Client: My target is a ribbon-helix-helix antitoxin from Sutterellaceae: MRRDLVTQVIVEWADGEVDNFATPFEAERYINAMLDELDVPTRAWLEDMAGNKKWDYDIVEDDDGVIRLID

The starting antibody Fv is: VH: EVQLVQSGAEVKKPGSSVKVSCKASGGSFRKSAFSWVRQAPGQGLEWMGAIGVLIDFTNYAQKFQGRVTITADESTSTAYMELSSLRSEDTAVYYCARRATKEEPGLYWGQGTLVTVSS VL: NFMLTQPHSVSESPGKTVTISCTRSSGSIGSYSVQWYQQRPGSAPTTVIYETNKRPSGVPDRFSGSIDSSSNSASLTISGLKTEDEADYYCQSHDTVLGARVFGGGTKLTVL

Here is the predicted structure of the unmutated complex.
């Protein structure tokens, strides 16, 4: 449980699974490490700790094939 | 084919601890995540927590925070759930479930482990 | 931080259609995917619906899932009901605040 966070990054995958990350950097690391198992996520967004969505991230692939979360 | 084989049934006394194992075969253990879900007799499913092996993060349901420890051992491809300070209401079947993959959508469940807490 | 409420039991005759509801107490049901699990007596659960309305390989197309925003609920619909469908059914969604998976209370389906 991330009691000290003000916000968290939420990632939803095509299979309906959801993961929480403290930062978009941590989310990107996990997404790229798991591409061969989970493929590209369907949605990603920022929430506060009350569950309010603050904004959506665009999920893009850069020229090197690395998945990035762009706000 | 993915298989999850859990350790055998246990009978425990109140105040003790139990550690249930879940040996995974098939697929990549390192790139797996596991949930633990329990079901008391005649009751519904209750999520206890999860572990992501690769990034080494755990997440526990608030109800179990402080009593549950979920770990994974890559060398044996085994996930573990330990529940301490056992009470009679902890009597349940404990399931491990492997996170869905694009090849196997939806959770894949182990066979369950009955833990009985009685004096 | 929310509950998923299901009817305790439902029943219907073979060949007919049954719908099992799953109502979310706070937050929008449509914010996250809903999964449905079937559990026969003495067995581990198995997935019958993932990503709200998709079926895993091997699940008959008579199982379908949907969302109704006006009632803030998800539904599992089983058409052409068979006696083998008699089981407990659980919905599940995600609580991002607590990082938890939340299950509904379960529905016992009886096929008369």
């Amino acid at each position: 449980m991330r009691r000290d966070l003000v916000t968290q990054v939420i990632v939803e995958w095509a299979d309906g699974e959801v993961d929480n990350f403290a930062t978009p950097f941590e989310a990107e690391r996990y997404i790229n490490a798991m591409l061969d198992e989970l493929d590209v996520p369907t949605r990603a967004w920022l929430e506060d700790m009350a569950g309010n969505k603050k904004w959506d991230y665009d999920i893009v692939e850069d020229d090197d094939g690395v998945i990035r979360l762009i706000d | 084919e993915v298989q999850l084989v859990q350790s055998g049934a246990e009978v425990k006394k109140p105040g003790s601890s139990v550690k249930v194992s879940c040996k995974a075969s098939g697929g990549s253990f390192r790139k797996s995540a596991f949930s633990w879900v329990r079901q008391a007799p005649g009751q519904g499913l209750e999520w206890m927590g999860a572990i992501g092996v690769l990034i080494d993060f755990t997440n526990y349901a608030q109800k179990f925070q402080g009593r549950v420890t979920i770990t994974a051992d890559e060398s044996t491809s085994t996930a573990y759930m330990e529940l301490s300070s056992l009470r009679s209401e902890d009597t349940a079947v404990y399931y491990c479930a492997r996170r869905a993959t694009k090849e196997e959508p939806g959770l894949y469940w182990g066979q369950g482990t009955l833990v009985t807490v009685s004096s | 931080n929310f509950m998923l409420t299901q009817p305790h039991s439902v029943s219907e005759s073979p060949g007919k259609t049954v719908t099992i509801s799953c109502t979310r107490s706070s937050g929008s049901i449509g914010s996250y995917s809903v999964q449905w699990y079937q559990q026969r007596p003495g067995s581990a659960p198995t997935t019958v619906i993932y990503e709200t309305n998709k079926r895993p390989s091997g699940v008959p197309d008579r199982f379908s899932g949907s969302i109704d925003s006006s009632s803030n609920s998800a539904s599992l619909t089983i058409s052409g009901l068979k006696t083998e469908d008699e089981a407990d059914y659980y919905c599940q969604s995600h609580d991002t605040v607590l990082g938890a998976r939340v299950f509904g209370g379960g529905t016992k389906l009886t096929v008369l």

What does the site look like?

Consultant: All structures and binding outcomes here are computed predictions, with no assay behind them. Numbering runs sequentially along each chain. The heavy chain meets a target helix bearing Tyr30, Asp36 and Glu37, while the light chain lies across strands carrying Ile10, Trp45 and Glu47. Both reach the target's acidic stretch of Asp15, Glu17 and Asp19.

Client: What does light G99N do?

Consultant: It is expected to enhance affinity and becomes the current lead. Glycine only grazes target Asn20, whereas asparagine rests against it. Light Thr96 also settles against target Glu47.

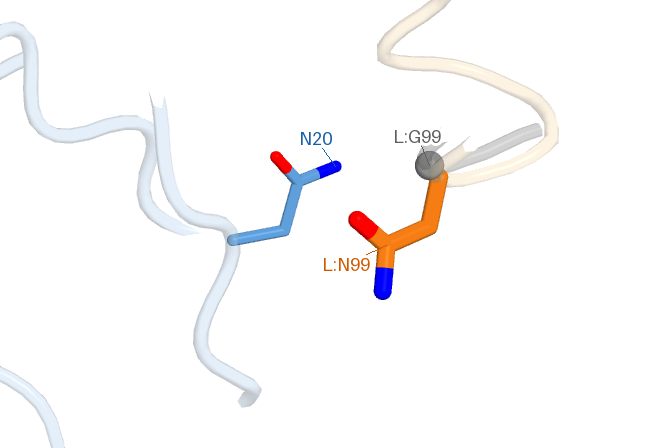
Light G99N beside target Asn20, with the old side chain gray, the new one orange and target residues blue. Only one of the repeated predictions is pictured each time, with dashes for its possible hydrogen bonds; the discussion ignores those that don't recur across predictions.

Client: And heavy S28N with heavy G52M?

Consultant: The pair outperforms in silico and is kept. Heavy Asn28 meets target Glu37 more fully than serine does, and heavy Met52 reaches target Asp19 and Tyr30, where glycine has no steady contact. Filling that space plausibly helps, but neither mutation can be credited alone.

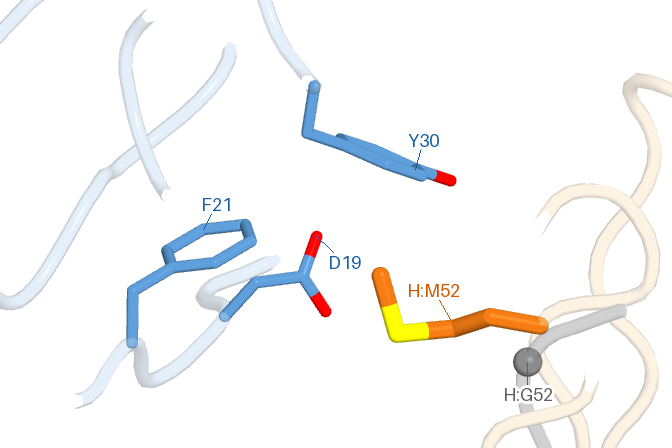
Heavy G52M with target Asp19, Phe21 and Tyr30.

Client: How about light R101K?

Consultant: Predicted affinity improves, so the lysine stays. Both side chains form a salt bridge with target Glu17, which leaves the gain unexplained locally. Elsewhere, light Ser33 gains a hydrogen bond to the target Gly16 backbone, while heavy Asn28 loosens from target Glu37.

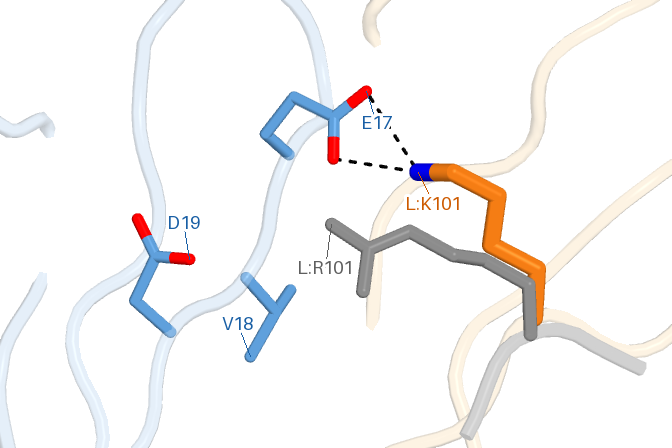
Light R101K with target Glu17, Val18 and Asp19.

Client: What happens with heavy I55L?

Consultant: It performs comparably in silico, and the current lead keeps isoleucine. Either isomer lies against target Tyr30, suggesting that this ring accepts both hydrophobic shapes.

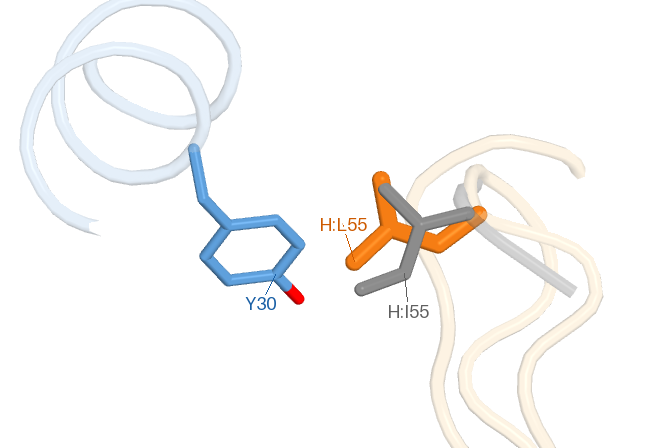
Heavy I55L beside target Tyr30.

Client: And heavy K102E?

Consultant: This is expected to reduce affinity and is dropped. Glutamate keeps the backbone hydrogen bond with target Glu37 but loses lysine's bond to the target Leu35 backbone. It also puts negative charge near target Asp39, probably causing repulsion.

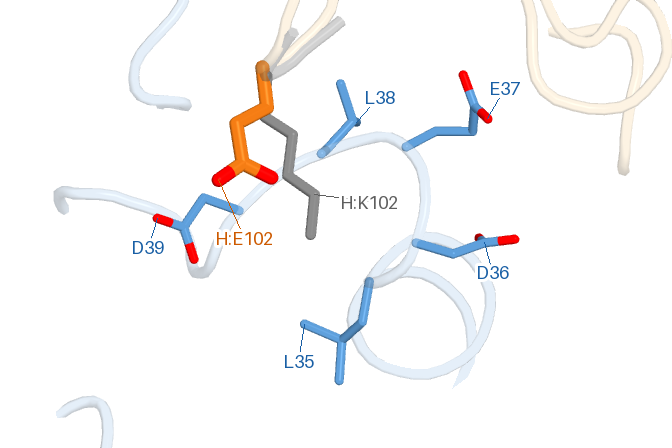
Heavy K102E with target residues Leu35 through Asp39.

Client: How does light H94D fare?

Consultant: It underperforms in silico, so histidine remains. Both residues touch target Val18, but with aspartate, light Ser33 loses its bond to target Gly16. Another carboxylate may be unwelcome beside this acidic stretch.

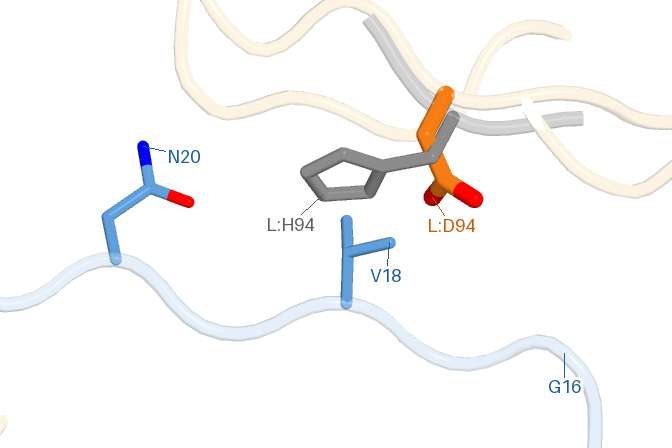
Light H94D with target Gly16, Val18 and Asn20.

Client: What about light S33Q?

Consultant: Expected affinity is about unchanged, and serine stays. Glutamine retains the hydrogen bond to the target Gly16 backbone, but exchanges serine's bonds with target Glu12 for packing against both residues, perhaps an even trade.

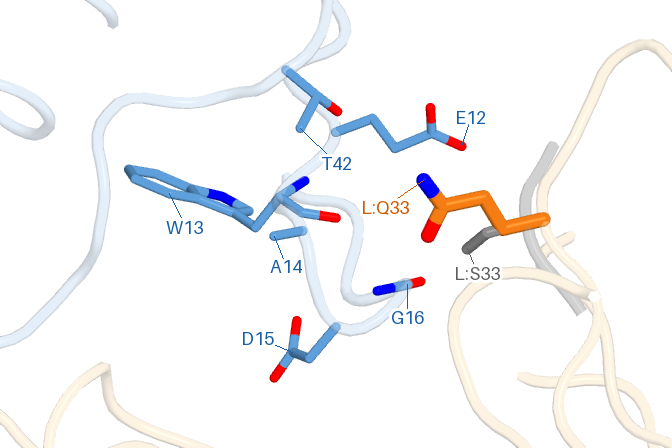
Light S33Q with target residues including Glu12 and Gly16.

Client: Suppose we restore glycine with light N99G?

Consultant: The design ties in silico with the current lead, which keeps asparagine. Contact with target Asn20 fades, while heavy Phe57 picks up target Arg2 and light Val97 bonds to target Gln8. Asparagine's earlier advantage may depend on the surrounding sequence.

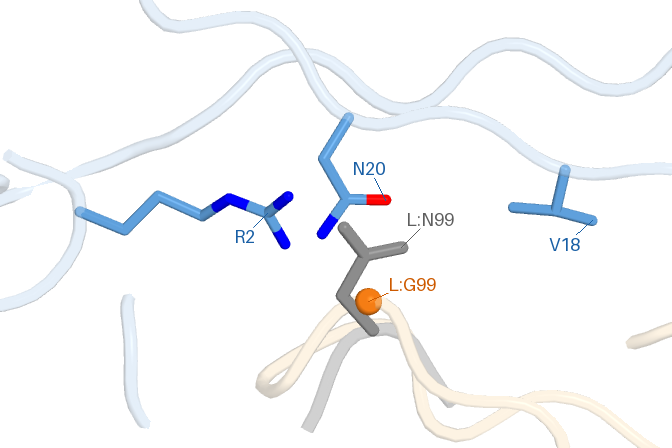
Light N99G with target Arg2, Val18 and Asn20.

Client: And heavy R99I?

Consultant: Predicted affinity falls, so arginine is retained. Isoleucine still touches target Glu17 and Leu38, but gives up target Trp13 and the salt bridges to Asp15 and Asp19. Those target acids probably need a positive partner.

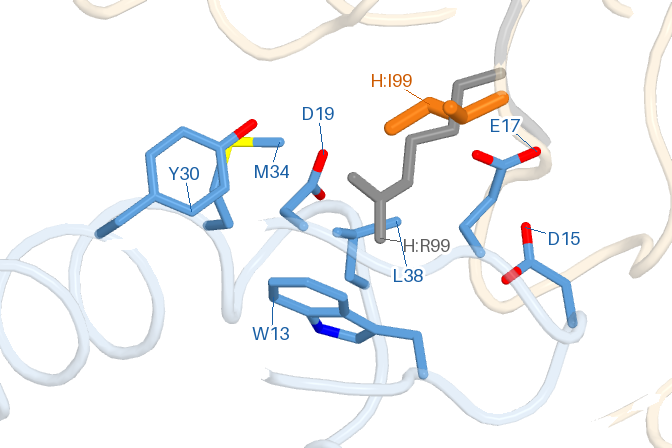
Heavy R99I amid target residues including Trp13, Asp15, Glu17, Asp19 and Leu38.

Client: What of heavy A33T together with heavy T101R?

Consultant: This design outperforms in silico and becomes the current lead. Heavy Arg101 forms a salt bridge with target Glu37, which threonine only brushes, and heavy Thr33 gains faint contact with target Tyr30. The bridge is an appealing explanation, though the two effects are not separated. There are possible costs too: light Glu51 nears the like-charged target Glu12, and light Ser33 loses a bond to it.

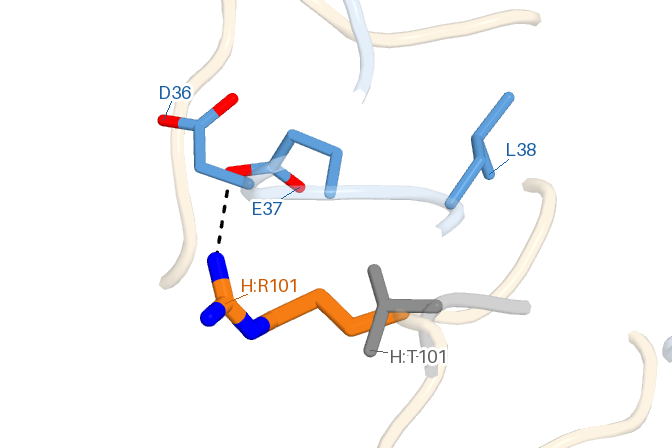
Heavy T101R with target Asp36, Glu37 and Leu38.

Client: And heavy K102R plus light V97L?

Consultant: Together they are expected to reduce affinity, and neither is kept. Arginine gains a salt bridge to target Asp39 but forfeits the bond to the target Leu35 backbone. Leucine extends valine's contact with target Ala50 to Met49 and Gly51. Despite the added contacts, either mutation could be responsible.

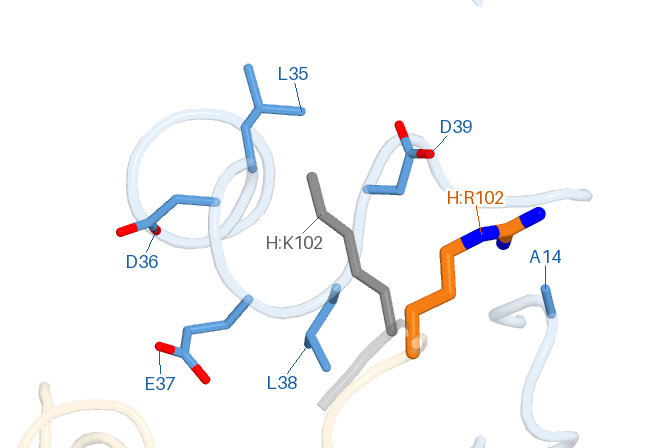
Heavy K102R with target Ala14 and Leu35 through Asp39.

Client: What does heavy A100G do?

Consultant: It is expected to enhance affinity and is carried forward. Alanine and glycine alike only skim target Asp15 and Leu38. Neighbouring heavy Arg101, however, gains a hydrogen bond to the target Asp36 backbone, so glycine's flexibility may let the loop sit better.

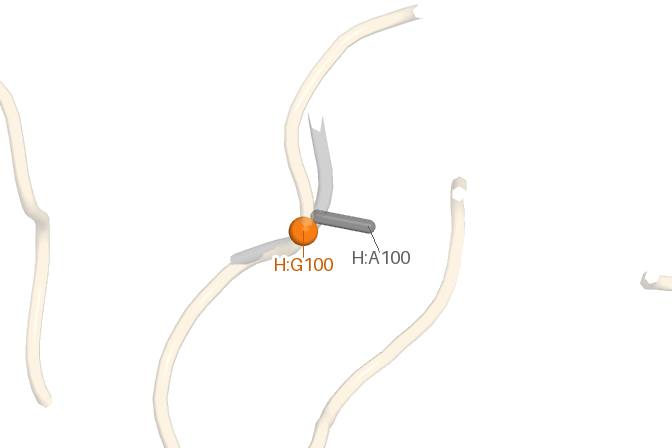
Heavy A100G, with no target residue near enough to draw.

Client: How about heavy R101T with light H94Y?

Consultant: They come out level in silico, so the current lead stands. Threonine surrenders arginine's bonds to target Asp36 and Glu37. Tyrosine keeps histidine's contact with target Val18 and adds hydrogen bonds to target Glu17 and the Gly16 backbone. Gain and loss may cancel.

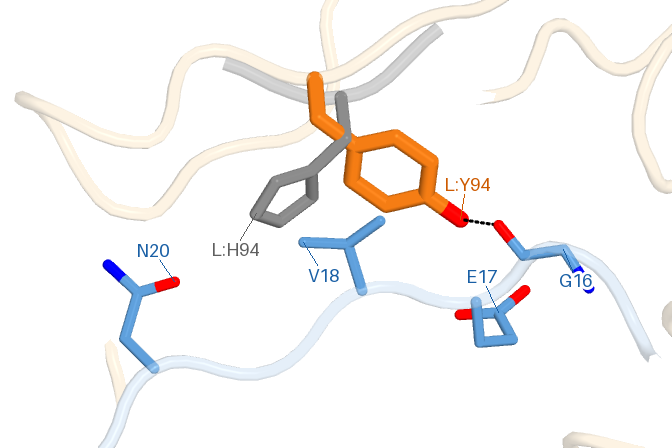
Light H94Y with target Gly16, Glu17, Val18 and Asn20.

Client: And heavy T33A with light Y50R?

Consultant: That combination underperforms in silico and is set aside. Alanine loses the faint touch on target Tyr30. Arginine replaces tyrosine's packing against target Asp15 with a hydrogen bond to the target Ala14 backbone, forming no salt bridge. The cost cannot be assigned to either alone.

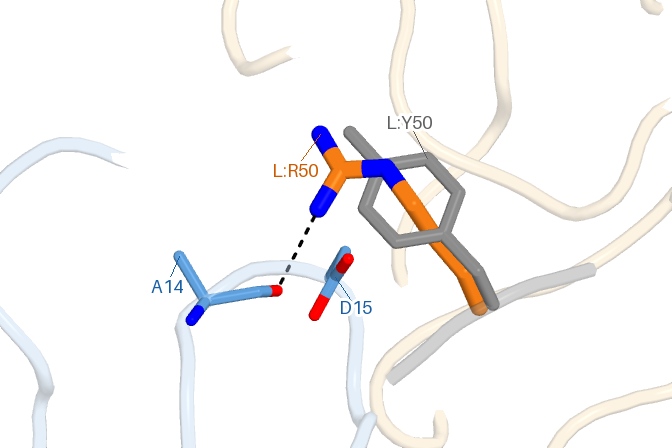
Light Y50R with target Ala14 and Asp15.

Client: What about heavy R101L with light V97L?

Consultant: Modelled affinity drops, and both are discarded. Heavy Leu101 cannot make arginine's salt bridge to target Glu37 or its bond to Asp36. Light Leu97 presses on target Met49 and Ala50, which valine hardly reaches here. The lost bonds are a plausible cause, but light V97L appears in two underperforming pairs and may contribute.

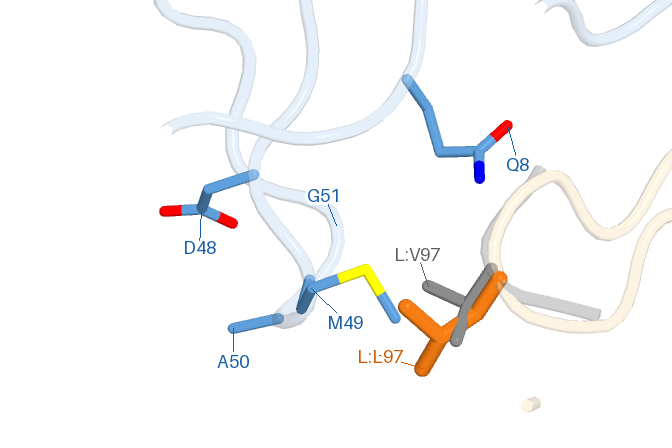
Light V97L with target Gln8 and Asp48 through Gly51.

Client: Which design ranks highest overall?

Consultant: The one combining heavy S28N, A33T, G52M, A100G and T101R with light G99N and R101K. It far outperforms the start in silico, and its interface is confidently predicted: VH: EVQLVQSGAEVKKPGSSVKVSCKASGGNFRKSTFSWVRQAPGQGLEWMGAIMVLIDFTNYAQKFQGRVTITADESTSTAYMELSSLRSEDTAVYYCARRGRKEEPGLYWGQGTLVTVSS VL: NFMLTQPHSVSESPGKTVTISCTRSSGSIGSYSVQWYQQRPGSAPTTVIYETNKRPSGVPDRFSGSIDSSSNSASLTISGLKTEDEADYYCQSHDTVLNAKVFGGGTKLTVL

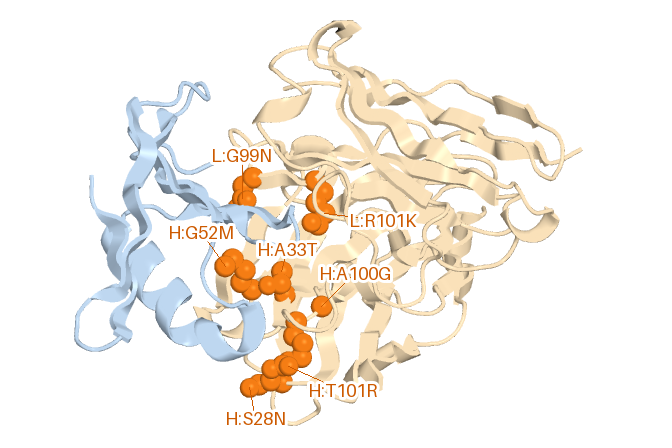
The final complex, with the target pale blue, the binder pale orange and side chains that differ from the start as orange spheres.

Client: So what does this target want from a binder?

Consultant: The predictions favor well-placed positive charge: heavy Arg99 between target Asp15 and Asp19, heavy Arg101 at target Glu37, heavy Lys102 by the end of the helix, and light Lys101 at target Glu17. They also favor glycine at heavy 100, amid the basic residues.

Hydrophobic heavy Met52, Leu54 and Ile55 cover target Tyr30, with leucine also acceptable at 55. On the strands, light Tyr32 and Thr96 hydrogen-bond to target Glu47, though neither is varied, while light 33 tolerates serine or glutamine.

The predictions argue against acids at heavy 102 or light 94, and against trading heavy Arg99 for a hydrophobe such as isoleucine. Leucine at light 97 or heavy 101, and arginine at light 50 or heavy 102, warrant caution, although they underperform as parts of pairs and are never seen alone.